# Reading an antibody interface on a Pseudomonas DUF2188 protein

An arginine sits on a helix of the target, a DUF2188 domain-containing protein from Pseudomonas, offering a binder both a positive charge and a long side chain to lean against. Around it lie acidic residues, a loop rich in leucine, alanine and proline, and a further helix.

Target sequence: MPHFRVHYRKDGEPRQLDLGHPQATLAPHEAALAVLEHLRADAENSLALPPADAPAEAILRQAEVHGLTDIRVEELAS

Starting antibody Fv: VH: QVQLVQSGAEVKKPGSSVKVSCKASGYTFSDYAMHWVRQAPGQGLEWMGIINLKKDFKYYNQRFKGRVTITADESTSTAYMELSSLRSEDTAVYYCARDDIKYGALLYWGQGTLVTVSS VL: DIVMTQTPLSLSVTPGQPASISCRSSQSVLLVNGINFLHWYLQKPGQSPQLLIYKASNRASGVPDRFSGSGSGTDFTLKISRVEAEDVGVYYCMQDKRVPLTFGQGTKLEIK

Here is the predicted structure of the unmutated complex.
């Protein structure tokens, strides 16, 4: 399973999240959703997630609501 | 000492609108989201939507087909829910509820506001 | 939408006896660190709902230890080890993992 490192800022603070993803690429909205899920799990985010089938633009807009900016995806060597 | 105090019961005619208020006290109003939930007589609970002022975020349950509008006035610490194009099926008790990061989205509840829609 | 299904919808219990309520979700409410965004509420007659169990298994403040929650993912159970008269009302499970927030249909608990 391919692995990725998502680089992002949370309220201006640089952070990263490593995750596995079954596809050869990880789209920015998929990366944003994974970060939102992680923040929710760590009690850093009190807002419920968007629907699983939400449009990419809606997911990215909600990520900005949560203070996520500068999302970049790096593929990790396996 | 968190308190949510809602406006009084209303009787409305079909086709009109109702606006229910929820005045909050005991906490910093803008730091928490407010949800709205309704309950028809003898029925279960139905989530209507959310407002979060700090994050400038709103989401409405699509089951209401755009008839719901949720607003808030930070200066009076009051949230509002407006339901338009009322039908008899909208007869229900309407609740506001405040979220909590630890305890989940619906920790503190208002006392409820009965809205009766009759011809 | 995540559909929440409760069974049974009605439960009549002799005081002092145990009770068990099931809640199943159409999608997982579990997040990556093992936390389930599934909560239980009790609505006593004439009252607003009140939080009973949060995140599947944690009792809210002031809730007696005869109440316990268990389960993960899509299957959850609320148990009352010894039902008392003050436990009457309607029990709801609710998920807040994803909008729209959704409730089970409710389980009415009565004393036999």
């Amino acid at each position: 399973m391919p692995h990725f490192r998502v680089h992002y800022r949370k309220d201006g603070e640089p952070r990263q999240l490593d995750l596995g993803h079954p596809q050869a690429t990880l789209a920015p909205h998929e990366a944003a959703l994974a970060v939102l899920e992680h923040l929710r799990a760590d009690a850093e985010n009190s807002l419920a997630l968007p629907p699983a089938d939400a449009p990419a633009e809606a997911i990215l807009r909600q990520a900005e609501v949560h203070g996520l900016t500068d999302i970049r995806v790096e593929e990790l060597a396996s | 000492q968190v308190q949510l105090v809602q406006s009084g019961a209303e009787v409305k005619k079909p086709g009109s609108s109702v606006k229910v208020s929820c005045k909050a006290s005991g906490y910093t109003f803008s730091d928490y989201a407010m949800h709205w939930v309704r309950q028809a007589p003898g029925q279960g609970l139905e989530w209507m939507g959310i407002i979060n002022l700090k994050k400038d975020f709103k989401y409405y349950n699509q089951r209401f087909k755009g008839r719901v509008t949720i607003t808030a006035d930070e200066s009076t610490s009051t949230a509002y829910m407006e339901l338009s194009s009322l039908r008899s099926e909208d007869t229900a008790v309407y609740y506001c509820a405040r979220d909590d990061i630890k305890y989940g989205a619906l920790l503190y509840w208002g006392q409820g506001t009965l809205v009766t829609v009759s011809s | 939408d995540i559909v929440m299904t409760q069974t049974p919808l009605s439960l009549s219990v002799t005081p002092g006896q145990p009770a068990s309520i099931s809640c199943r979700s159409s999608q997982s409410v579990l997040l990556v660190n093992g936390i389930n965004f599934l909560h239980w509420y009790l609505q006593k007659p004439g009252q607003s709902p009140q939080l009973l169990i949060y995140k599947a298994s944690n009792r809210a403040s002031g809730v007696p230890d005869r109440f316990s929650g268990s389960g993960s993912g899509t299957d959850f159970t609320l148990k009352i080890s010894r039902v008392e008269a003050e436990d009457v009302g309607v029990y709801y499970c609710m998920q807040d993992k994803r909008v729209p927030l959704t409730f089970g249909q409710g389980t009415k608990l009565e004393i036999k």

All structures and outcomes here are computed by a model, and none has been tested in the laboratory. Numbering runs sequentially along each chain, and antibody residues are marked heavy or light. Each variant is made from, and compared with, the template, meaning the best design so far.

At the start, the light chain surrounds that arginine, target R40, and follows the target loop from L49 to A52. The heavy chain meets the earlier part of this loop and target Q62 and V65.

## 1. Light K97T

Light K97T is expected to make little difference, and the template stays. The CDR-L3 lysine rests against target L49 and shares a backbone hydrogen bond with it, whereas threonine only grazes target R40 and L49. A new contact between heavy Y59 and target P51 may offset the loss.

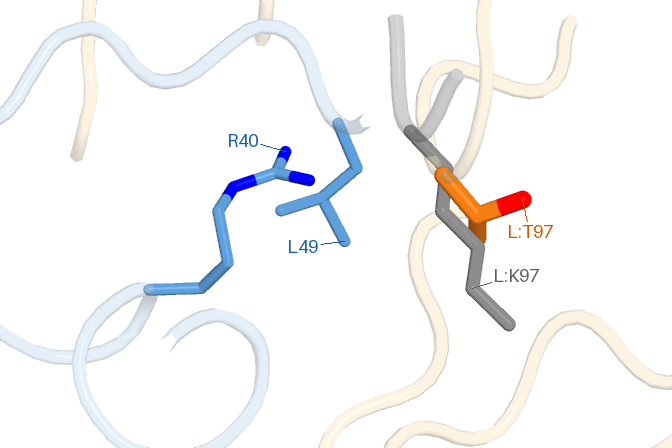
Light K97T, with the old side chain in gray, the new one in orange, and target R40 and L49 in blue. Dashes in these pictures mark polar contacts in a single prediction; a bond that most other predictions lack is treated as absent in the text.

## 2. Heavy D99E + light R98K

Together, heavy D99E + light R98K are expected to hurt, so neither is kept. In the template, heavy D99 of CDR-H3 hydrogen-bonds to target S46. Light R98 of CDR-L3 forms a salt bridge with target E37, touches L49 and A52, and hydrogen-bonds to the P50 backbone.

The variant cannot be placed reliably on the target. Both mutations preserve charge, which suggests that length or shape matters at one or both positions.

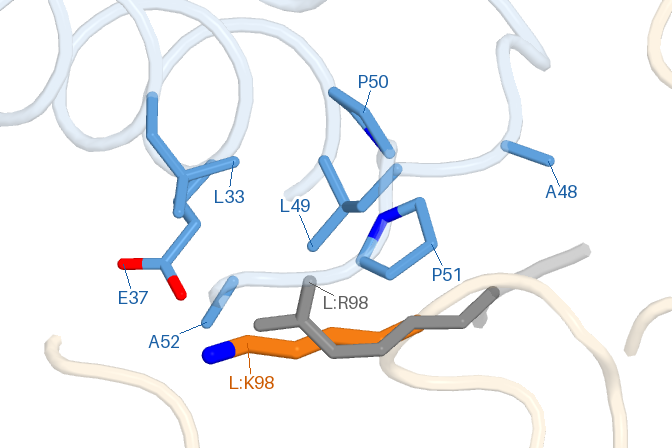
Light R98K beside target L33, E37 and the loop from A48 to A52.

## 3. Light F37L

The expected effect of light F37L is neutral, leaving the template unchanged. Phenylalanine and leucine at this CDR-L1 position both lie against target R40, so the contact apparently needs no aromatic ring.

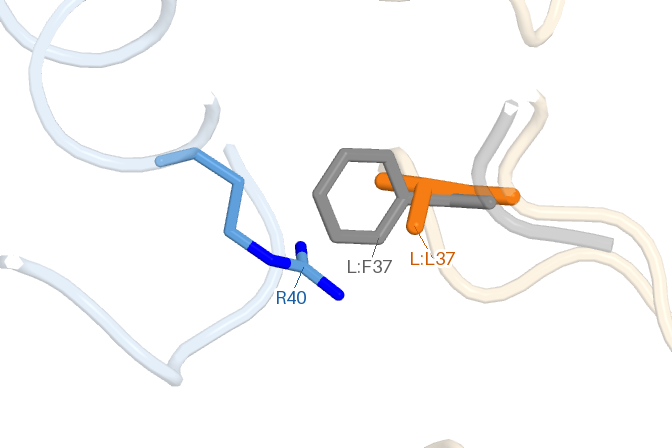
Light F37L next to target R40.

## 4. Light N33K

Light N33K is expected to help greatly, and this variant becomes the template. The CDR-L1 asparagine touches target A41 and hydrogen-bonds to its backbone. Lysine gives up that bond but stays against A41 and reaches target D42, forming a salt bridge.

Nearby, light V32 gains contact with target H38, and light I35 with target A41. A long, positive side chain probably suits this acidic end of the helix, and closer packing of its neighbours may add to the benefit.

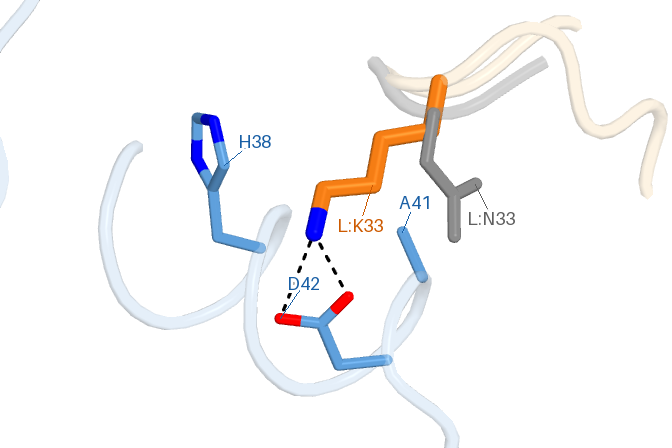
Light N33K with target H38, A41 and D42.

## 5. Light D96G

Light D96G is expected to hurt badly and is set aside. The CDR-L3 aspartate holds target R40 through both a salt bridge and a hydrogen bond from its own backbone. Glycine keeps only the latter.

The heavy chain also loses contacts with target E44, N45 and S46. The charge pair may therefore help position the whole antibody, although glycine's flexibility could contribute to the damage.

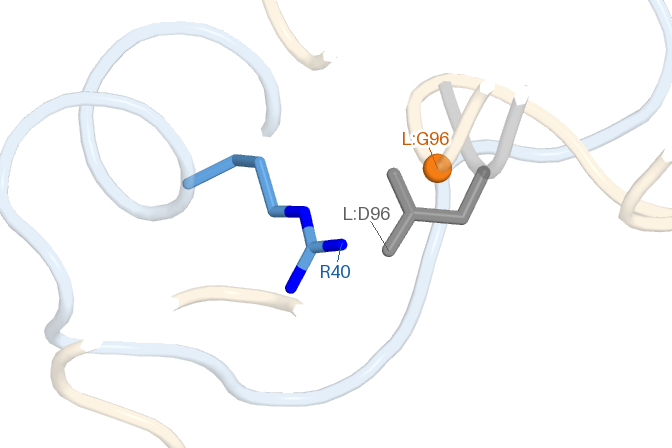
Light D96G alongside target R40.

## 6. Light K33S + light R98S

The double mutation light K33S + light R98S is expected to hurt severely, and the template stands. Light K33 pairs with target D42, while light R98 now lies along target L49, P51 and A52 and bonds to the P50 backbone. Serine is probably too short for either role, but the variant yields no trustworthy complex, and the two effects cannot be separated.

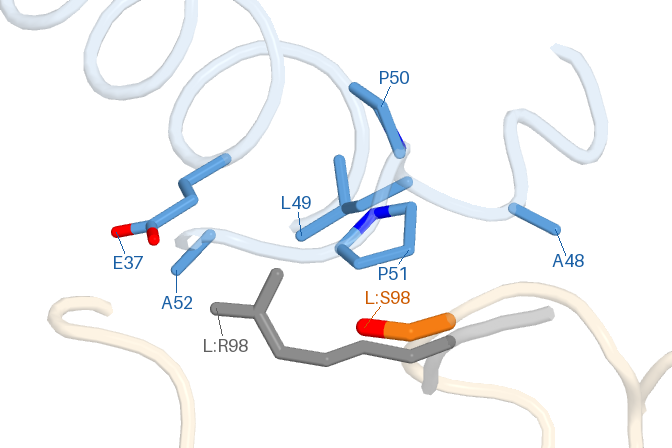
Light R98S with target E37 and residues A48 through A52.

## 7. Heavy K55F

Heavy K55F is expected to hurt a great deal, so lysine remains. This CDR-H2 lysine touches target V65 and sits close to the like charge of target K10. Phenylalanine removes that apparent repulsion and touches target L47, V65 and H66. These contacts look favorable and do not explain the result.

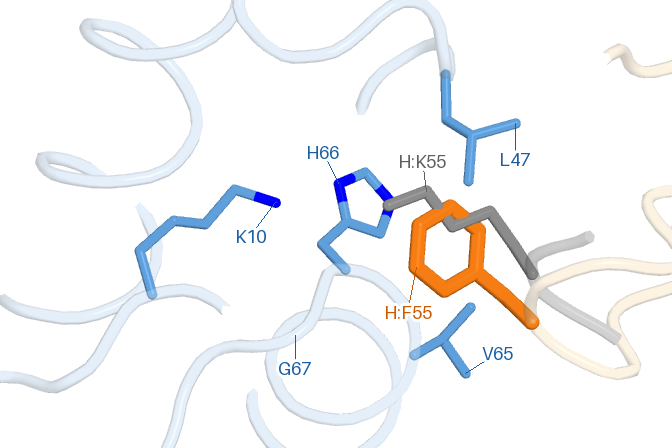
Heavy K55F among target K10, L47, V65, H66 and G67.

## 8. Heavy F57I

Changing the template by heavy F57I is expected to hurt, and the mutation is dropped. The CDR-H2 phenylalanine spans target L47 in the loop and Q62 and V65 in the helix. Isoleucine retains L47 and V65 but misses Q62. A broad, flat ring may fill the space between loop and helix better than a branched chain.

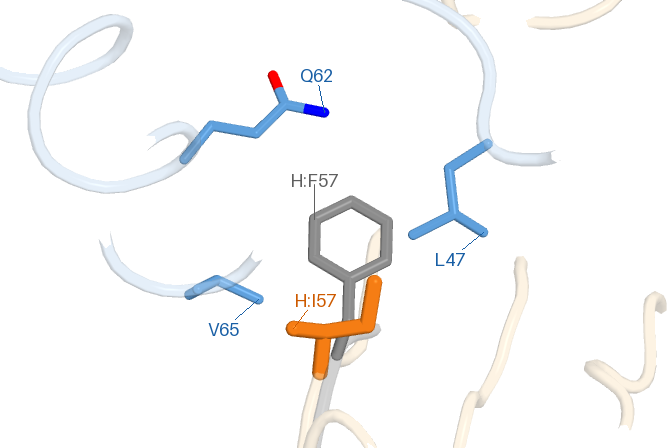
Heavy F57I facing target L47, Q62 and V65.

## 9. Heavy F57L + light R98G

Heavy F57L + light R98G is expected to hurt sharply and goes no further. It removes both the ring beside target L47 and V65 and the arginine that follows target L49 to A52. No dependable arrangement emerges for the variant. Trimming two separate patches plausibly costs too much contact, though each mutation's share is unknown.

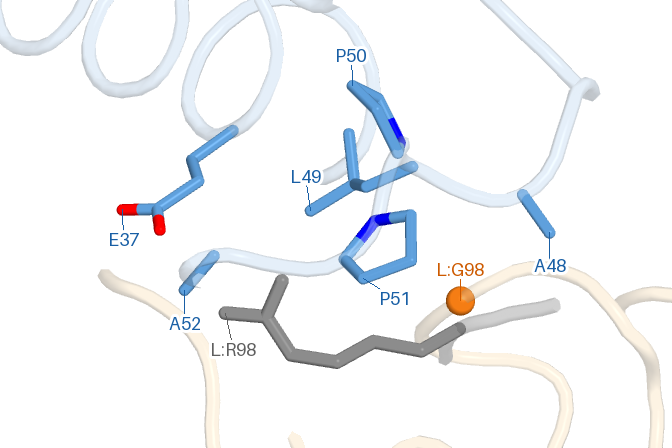
Light R98G near target E37 and the A48 to A52 stretch.

## 10. Heavy N52D + light L31Y

In combination, heavy N52D + light L31Y are expected to hurt greatly, and both are discarded. In the template, heavy N52 of CDR-H2 touches target L47, and light L31 of CDR-L1 sits against target E37 and R40. Tyrosine might crowd the helix, or aspartate might sit poorly beside leucine, but the modelled complex is too uncertain to tell.

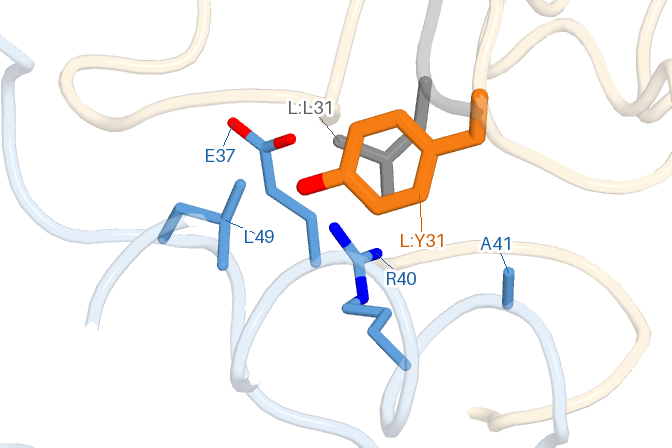
Light L31Y with target E37, R40, A41 and L49.

## 11. Heavy N52E

Heavy N52E is expected to help and joins light N33K in the template. Glutamate touches target L47 just as asparagine does, with no new salt bridge to the target. Elsewhere, heavy K55 gains target H66, while heavy I101 loses target E44 and light K97 loses its packing against target L49. These shifts offer no clear reason for the gain.

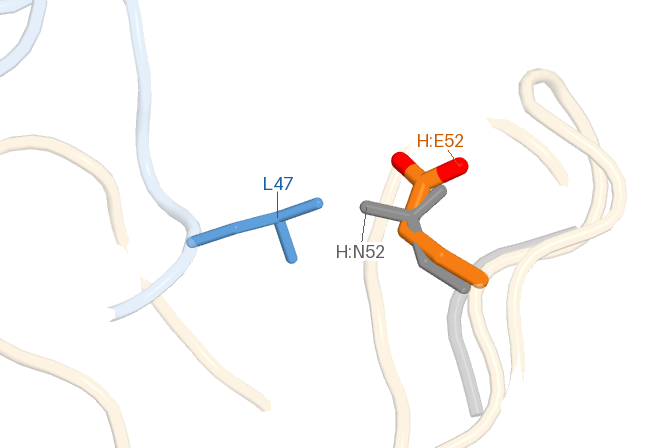
Heavy N52E beside target L47.

## 12. Light K33N

The reversion light K33N is expected to hurt badly, so the template keeps its lysine. Asparagine still touches target A41 but loses D42. Light R98 recovers its salt bridge with target E37, evidently without making up the difference. Seen now in both directions and on different templates, the effect supports an important role for the pairing with target D42.

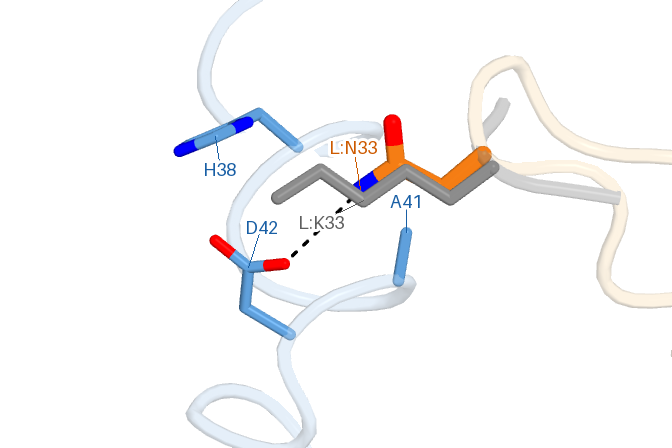
Light K33N near target H38, A41 and D42.

## 13. Heavy F57H + light V99I

The pair heavy F57H + light V99I is expected to hurt and is not carried forward. Histidine keeps the phenylalanine's contact with target V65 but loses L47. In CDR-L3, isoleucine preserves valine's backbone hydrogen bond with target L49 and its contact with P51, and adds P50. The smaller, more polar heavy-chain ring is a plausible cause, but neither mutation is tested alone.

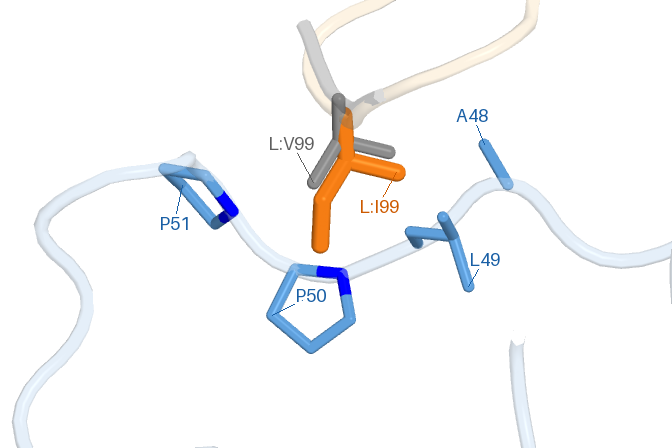
Light V99I along target A48, L49, P50 and P51.

## 14. Light F37L + light V99Y

Light F37L + light V99Y is expected to help, and both mutations enter the template. Leucine maintains the contact with target R40. Tyrosine keeps the backbone bond with target L49 and trades P51 for A48, lying against that alanine and hydrogen-bonding to its backbone. Heavy Y59 takes up target P51, and heavy K55 moves from target H66 to L47.

Light F37L alone is neutral on the starting design, so tyrosine seems the likelier contributor, though the two may cooperate.

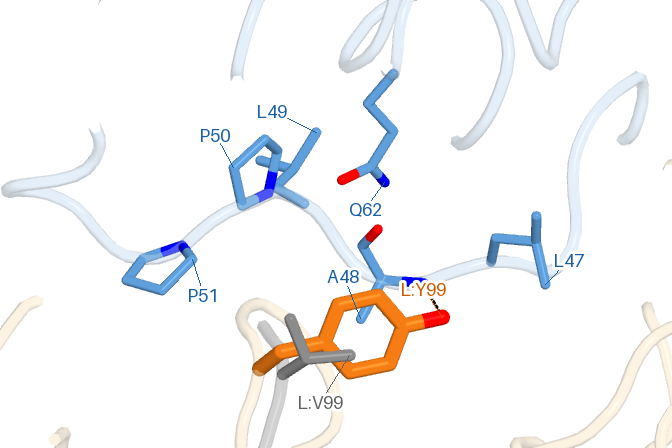
Light V99Y with target residues L47 to P51 and Q62.

## 15. Light R98L

On its own, light R98L is expected to hurt, and arginine is retained. Leucine still touches target L49 but gives up P51, A52 and the hydrogen bond to the P50 backbone. Arginine has no salt bridge to the target in this template, so its advantage probably lies in its reach and its ability to donate a hydrogen bond.

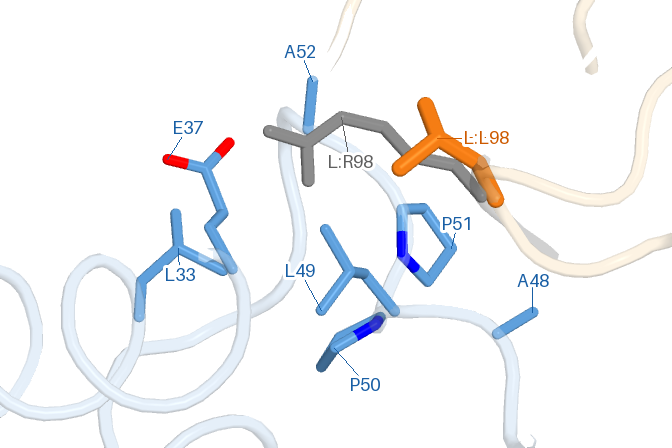
Light R98L amid target L33, E37 and residues A48 to A52.

## 16. Light Y99F

Light Y99F is expected neither to help nor to hurt, and tyrosine stays in the template. Phenylalanine loses the hydrogen bond to target A48 while still resting against that residue and keeping the backbone bond with L49. Heavy E52 and K55 also lose touch with target L47. The hydroxyl appears dispensable, suggesting that any benefit of tyrosine comes mainly from its ring.

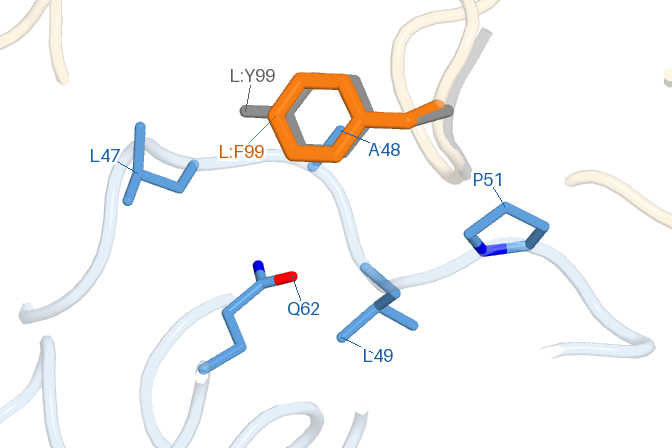
Light Y99F with target L47, A48, L49, P51 and Q62.

## What the target asks of a binder

The best design is variant 14, which carries heavy N52E + light N33K + light F37L + light V99Y and is predicted to be far better than the start.

Its sequence: VH: QVQLVQSGAEVKKPGSSVKVSCKASGYTFSDYAMHWVRQAPGQGLEWMGIIELKKDFKYYNQRFKGRVTITADESTSTAYMELSSLRSEDTAVYYCARDDIKYGALLYWGQGTLVTVSS VL: DIVMTQTPLSLSVTPGQPASISCRSSQSVLLVKGINLLHWYLQKPGQSPQLLIYKASNRASGVPDRFSGSGSGTDFTLKISRVEAEDVGVYYCMQDKRYPLTFGQGTKLEIK

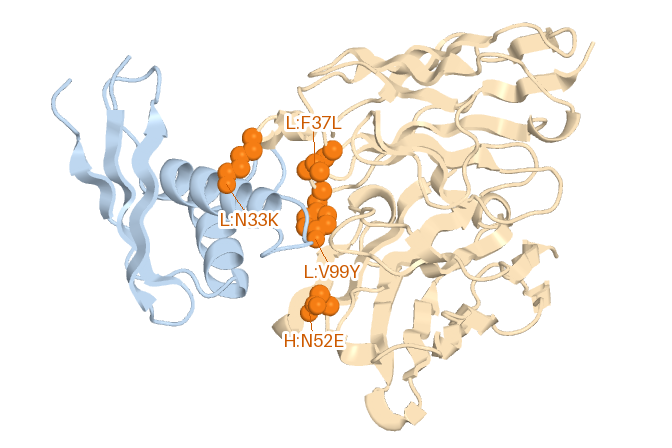
The whole final complex, with the target in pale blue, the binder in pale orange and side chains that differ from the start as orange spheres.

On the helix bearing target R40, the predictions favor complementary charges: aspartate at light 96 for R40, and lysine at light 33 for target D42. Beside them, light 37 accepts either leucine or phenylalanine.

Along target A48 to A52, they favor backbone hydrogen bonds supported by large side chains, with arginine at light 98 and probably an aromatic ring at light 99. Light 97 tolerates threonine. Around target L47 and V65, they prefer phenylalanine at heavy 57, together with glutamate at heavy 52 and lysine at heavy 55, two preferences that the contacts leave unexplained.

The changes to avoid, by these predictions, are breaking either charge pair, shortening light R98, replacing the heavy F57 ring with something smaller, and putting phenylalanine at heavy 55, where extra contacts come with a much worse design.